Client: One target arginine stands out, with a binder tyrosine both lying against it and hydrogen bonding to it. What surrounds it in this outer membrane protein assembly factor BamE domain-containing protein from Pseudomonas?

The target sequence: MSRLSFLGAGVLGCVAACTNLSSTYRDEPLVAQVHKGMSIEQVRQIGGEPLRTSPRNVSPGSCDDYRLSGVQPYHVAFDADGRVAARGFINCEAFERADYQRLHPVREGGY

The starting 88-residue minibinder: QDEDDEFFLDEDEYDYYIIVQFELIREQAQQLGYSRQQIRQAYQAAYRQMTQNFARALRRTSSPRARRRIRRYRRIFDRNYRRAMRRQ

The two are predicted to dock like this:
Amino acid sequence: MSRLSFLGAGVLGCVAACTNLSSTYRDEPLVAQVHKGMSIEQVRQIGGEPLRTSPRNVSPGSCDDYRLSGVQPYHVAFDADGRVAARGFINCEAFERADYQRLHPVREGGY
Amino acid sequence: QDEDDEFFLDEDEYDYYIIVQFELIREQAQQLGYSRQQIRQAYQAAYRQMTQNFARALRRTSSPRARRRIRRYRRIFDRNYRRAMRRQ
């Protein structure tokens, strides 16, 4: 058994796990009730105080970090008007890097 | 039909999630001292596993709407795999 296969399979077994994340956490208030266009205040009334709030650097706005059931990272990102623009099962740091990569698809760094 | 929509990840949410998964593979491999070639091999292992997962999902799914969603997720995954490989 290759450690490289184990590493890749472990992390990316989550296409099924991404479907399972939605099912597993579907009753969490943040997952069930937050949608695009909600205000920061509405989201915090739904999910409580976030673990931290970070500025967004790729797009204007902010991003709130949560942890569902104490274990699962979950973010809610807001636009410049304080309205939900994105949410998902990653933390804000990862979201910012992914947002940057979406806008810069060319190769970076050395080979 | 409506129960098949219990899945709240829209395509943008899925896109971000997959980008992050490839970054996690790279970061963990780099922390373990793996080379660029070993990182590519880890991506290829993930690709093989995910190809099997999509095939299984399509075999288990008869709803046309759910099948279309699985195929769109596969396209998003494949695009991100190609981009991740290109970055290495």

Consultant: That is target R102, met by binder Y16. The binder's first helix runs between this charged patch and the target's hydrophobic N-terminal helix. All structures and binding outcomes here are computed, not measured.

Client: Each round makes substitutions in the template, the best binder so far. What does D12→L do in helix 1?

Consultant: It is far inferior by the score. D12 grazes target R102, while the leucine variant cannot be placed reliably. An acid may suit these basic surroundings better.

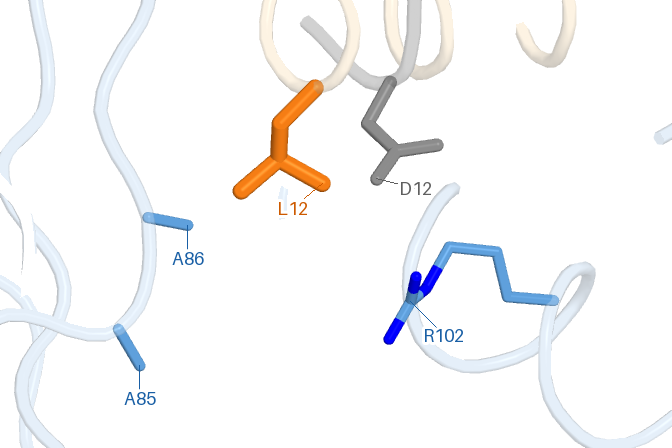
D12→L near target A85, A86 and R102, with the old side chain gray, the new one orange and target residues blue. Throughout, dashed lines are the polar contacts of just the one model drawn; the text goes by what most predictions agree on, which may be fewer bonds.

Client: What about Y14→L, Q21→Y and E23→Y in helix 1, with R36→F in helix 2?

Consultant: By the score, this is far inferior. In the template, Y14 rests on target V15 and C18, Q21 on V11, L12 and C14, E23 hydrogen bonds to Q101, and R36 meets Y111. The variant's placement is uncertain, so no single substitution can be blamed.

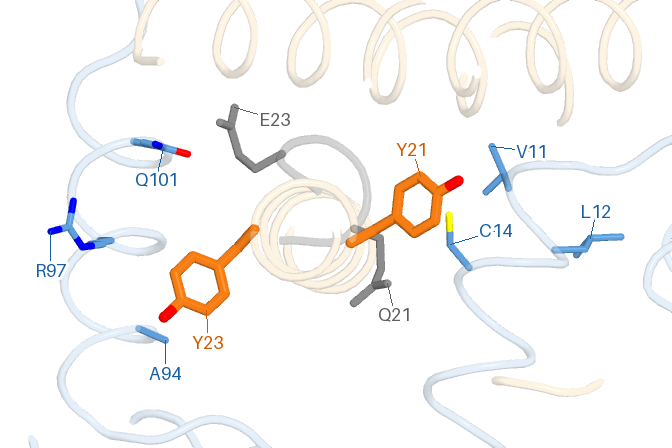
Q21→Y and E23→Y with target V11, L12, C14, R97 and Q101.

Client: And Y14→F, D15→W and Y17→L, all in helix 1?

Consultant: The result is inferior by the score. The binder sits differently, with W15 covering target F95, A98, D99 and R102. F14 leaves target V15 and C18, and L17 keeps C18 but loses L21 and I90. Leucine may be too small to span that surface.

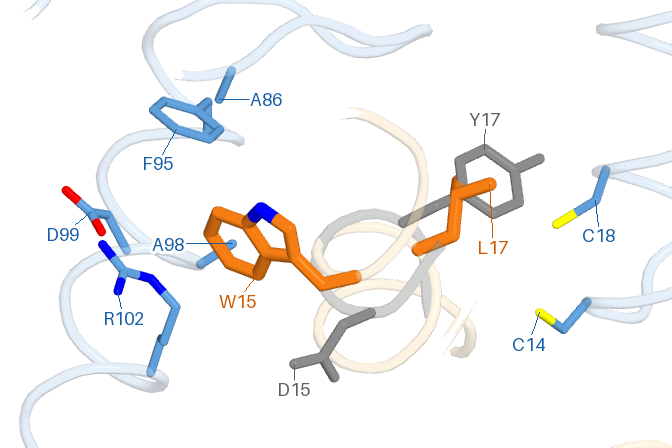
Y17→L and D15→W with target C18, F95, A98, D99 and R102.

Client: What comes of L9→A, E23→I, R48→L and R83→F?

Consultant: They make a far inferior design by the score, with no dependable binding geometry. Loop residue L9 normally rests on target F89, which alanine may not reach. R48 has no lasting partner and R83 only brushes target P105, but the individual effects stay unresolved.

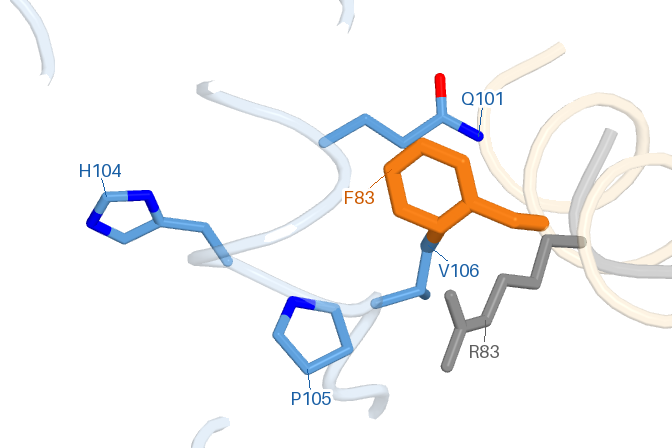
R83→F beside target Q101, H104, P105 and V106.

Client: What does E23→D do alone?

Consultant: It is inferior by the score. Aspartate keeps the hydrogen bond to target Q101 but no longer lies against it. The binder shifts, losing contacts with target F89 and L21 and the Y16 bond to D99. The shorter side chain may pull it out of position.

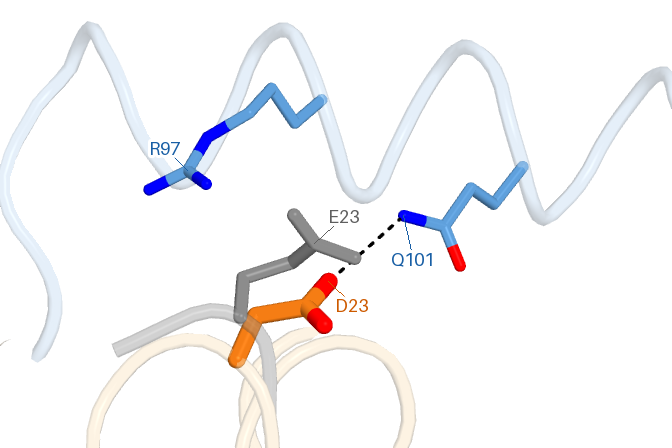
E23→D beside target R97 and Q101.

Client: How do L9→E, Q21→H, I25→L and R36→K fare?

Consultant: Far inferior by the score, and the docking is too uncertain to read. Q21 and I25 ordinarily cover target V11 and L12. Putting a charge where L9 meets target F89 could be costly, though that is only an inference.

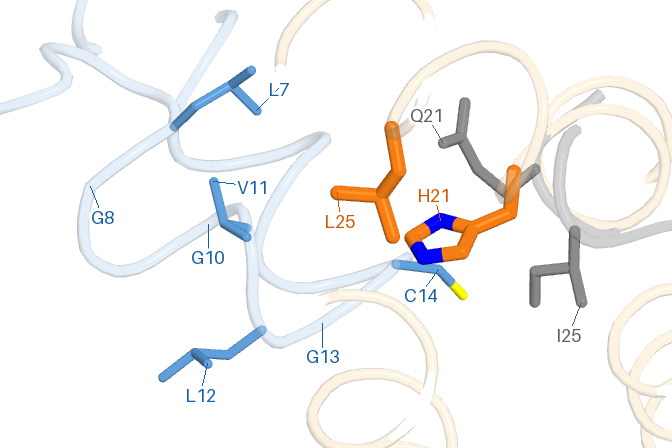
Q21→H and I25→L along target L7, V11, L12 and C14.

Client: And D15→E in helix 1?

Consultant: This is superior by the score and becomes the template. Aspartate only skims target R102, whereas glutamate settles against it, probably helped by the extra methylene. Binder E13 also gains contact with target K36 and A86.

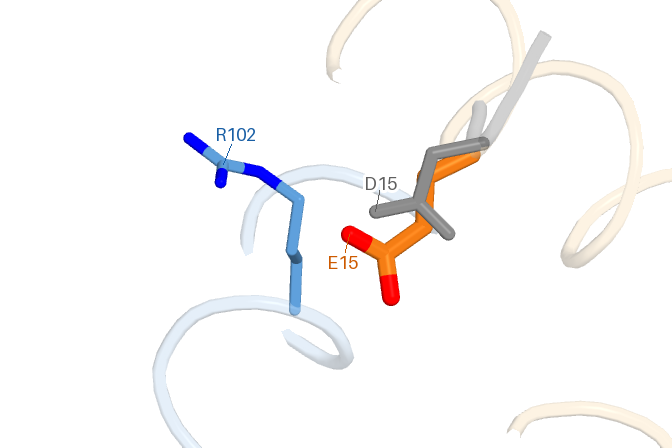
D15→E beside target R102.

Client: What about R83→Q in helix 3?

Consultant: It is about level by the score, so the template stands. Glutamine keeps target P105, reaches V106 and hydrogen bonds to its backbone. Binder E13 loses target K36, perhaps offsetting that gain.

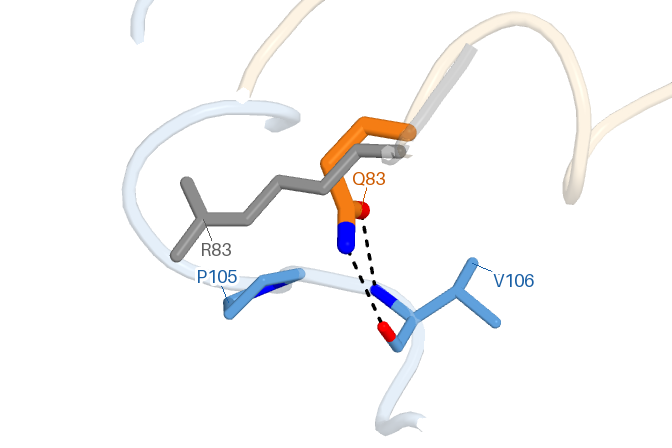
R83→Q with target P105 and V106.

Client: What happens with F7→Y, R36→F, R86→E and Q88→N?

Consultant: The score rates them far inferior. Loop residue 7 moves from the edge of target T19 onto R26, while binder positions 36 and 88 stay unengaged. E86 puts an acid near target E108, which may repel it, and E23 no longer lies against target Q101.

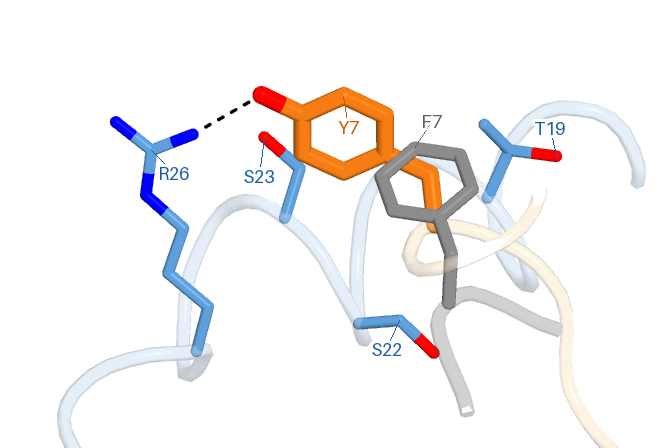
F7→Y with target T19, S22, S23 and R26.

Client: And E23→I, A45→Q, N53→I and R83→Q?

Consultant: Together they are superior by the score, and all enter the template. I23 trades a hydrogen bond for nonpolar contact with target R97 and Q101, whose long side chains offer hydrocarbon surface. In helix 2, Q45 and I53 just reach target S5 and L12. Q83 bonds to the backbone of target V106, and binder R87 to that of Q101 and H104. R83→Q alone is neutral, so the others probably contribute.

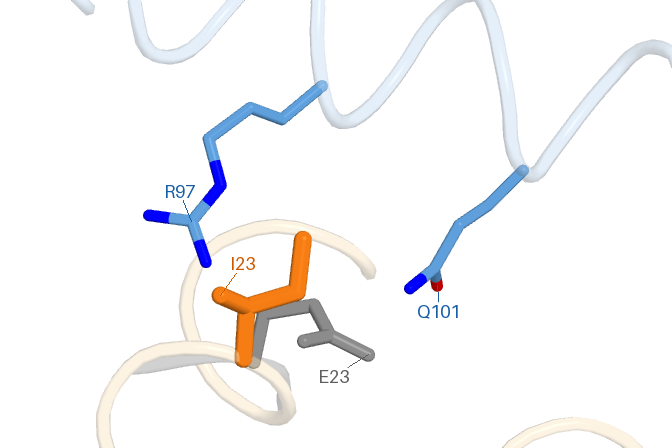
E23→I against target R97 and Q101.

Client: What does R87→W do in helix 3?

Consultant: By the score it is inferior. Tryptophan still touches target Q101 but loses V106 and the backbone bonds to Q101 and H104. Arginine's flexible reach and hydrogen bond donors seem to suit those carbonyls better than a rigid ring.

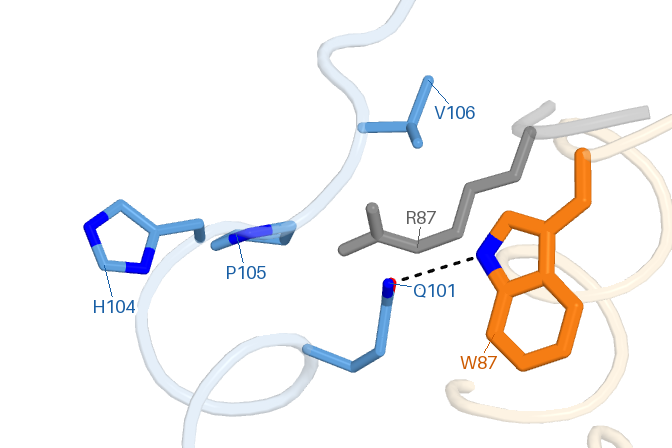
R87→W with target Q101, H104, P105 and V106.

Client: How about D5→Q, Y14→F and R86→A?

Consultant: That combination is superior by the score and is the new template. Loop position 5 stays out of contact, and F14 keeps target C18 but leaves V15. A86 gives up a salt bridge to target E108 and a backbone bond to V106, but binder R82 and Q83 now bond to E108. That handover may help, though no substitution is isolated.

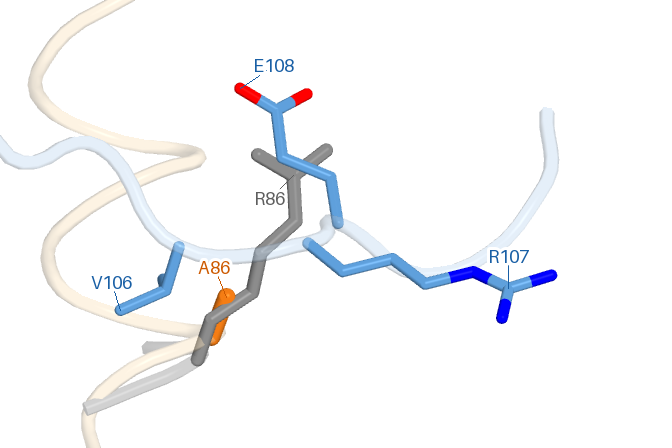
R86→A beside target V106, R107 and E108.

Client: And F8→G and D10→E in the opening loop, with R69→K in helix 3?

Consultant: The score is essentially unchanged, and so is the template. Glycine gives up most of the contact with target S22, E10 grazes target R87, and position 69 stays clear. The F8 ring looks dispensable in this combination.

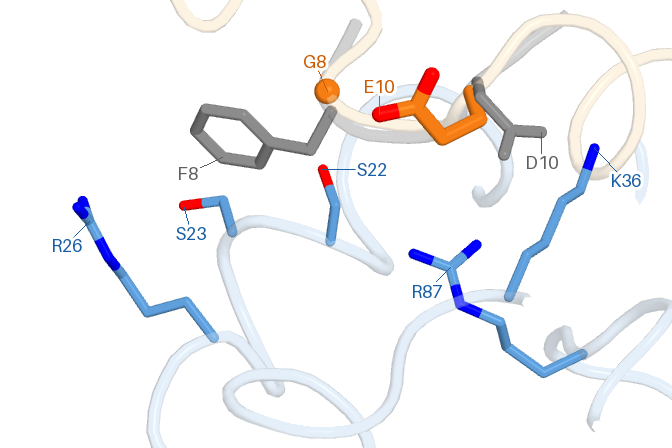
F8→G and D10→E near target S22, R26, K36 and R87.

Client: What of F14→I, I18→F and A29→L along helix 1?

Consultant: They are inferior by the score. I14 retains target C18, but F18 loses the contact isoleucine makes with C14. L29 settles on target L7 while binder Q28 leaves it. The larger side chains may fit this helix poorly.

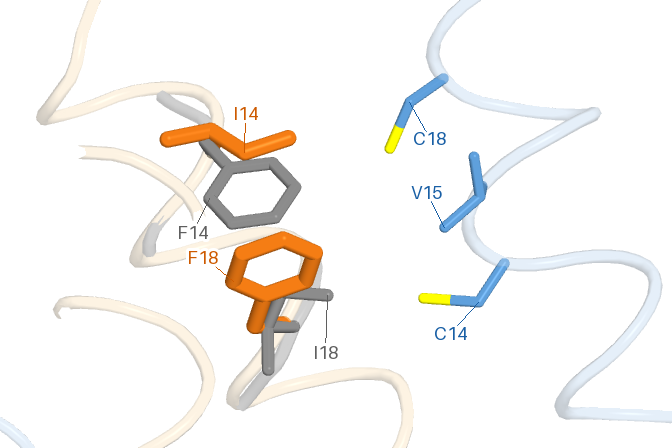
F14→I and I18→F with target C14, V15 and C18.

Client: And A42→L in helix 2?

Consultant: It roughly ties by the score and is not kept. Both side chains rest on target L7, so extra bulk seems to add little. Elsewhere, a new salt bridge to target R87 comes with lost contacts at C14 and C18.

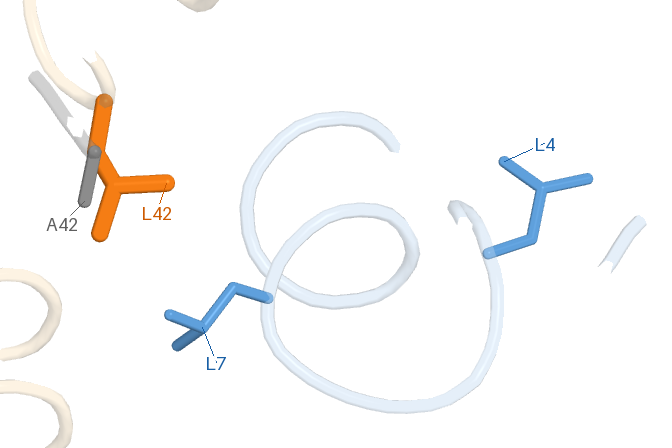
A42→L beside target L4 and L7.

Client: What do F14→Y, Y17→M, I23→L and Q45→A give?

Consultant: An inferior design by the score. M17 holds target C18 and finds F89 but loses C14, L21 and I90, again suggesting that a broad ring suits this position. Y14 sits loosely, L23 keeps isoleucine's partners, and A45 is out of contact.

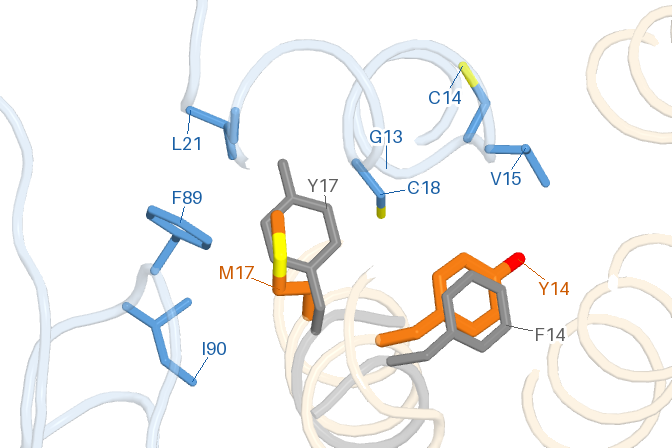
Y17→M and F14→Y with target C14, C18, L21, F89 and I90.

Client: And E13→D, I25→L and R79→K?

Consultant: These are about even by the score, leaving the template in place. D13 preserves the salt bridge to target R87 and bonds to its backbone, L25 still covers target L7 and V11, and K79 still skims E108. Similar chemistry apparently suffices.

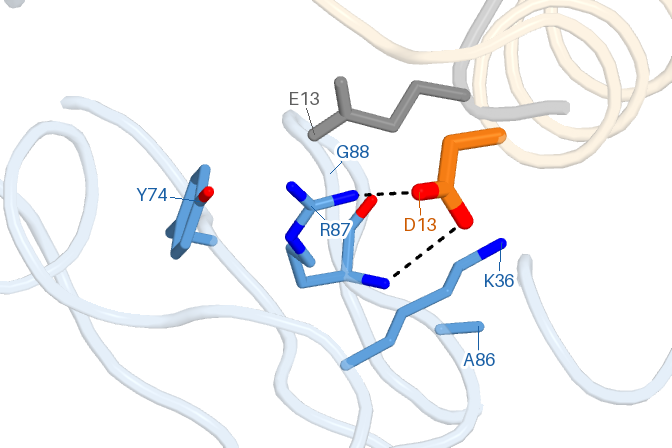
E13→D with target K36, A86, R87 and G88.

Client: Which design is best overall?

Consultant: The template carrying D5→Q, Y14→F, D15→E, E23→I, A45→Q, N53→I, R83→Q and R86→A. It is far superior to the start by the score, with a confidently predicted interface.

Its sequence: QDEDQEFFLDEDEFEYYIIVQFILIREQAQQLGYSRQQIRQAYQQAYRQMTQIFARALRRTSSPRARRRIRRYRRIFDRNYRQAMARQ

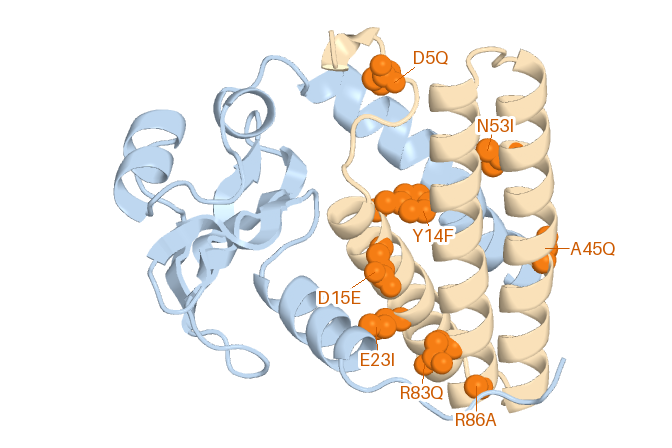
The final complex, with the target pale blue, the binder pale orange and side chains that differ from the start as orange spheres.

Client: So what does this target want from a binder?

Consultant: The predictions favor a largely nonpolar face along its N-terminal helix, from binder F14, I18, I25, M50, I53 and F54. Y17 spans target C18, L21 and I90, and L9 covers F89. The basic residues suit acids at binder positions 12, 13, 15 and 27, with Y16 bonding to target D99 and R102 and I23 lying along R97 and Q101. Binder R87 and Q83 supply hydrogen bonds to the target's backbone, while R82 pairs with E108.

The single substitutions argue against leucine at binder position 12, aspartate at 23 and tryptophan at 87. Less certainly, since the evidence comes from combinations, the predictions disfavor replacing L9 or Y17, enlarging I18, or placing an acid near target E108.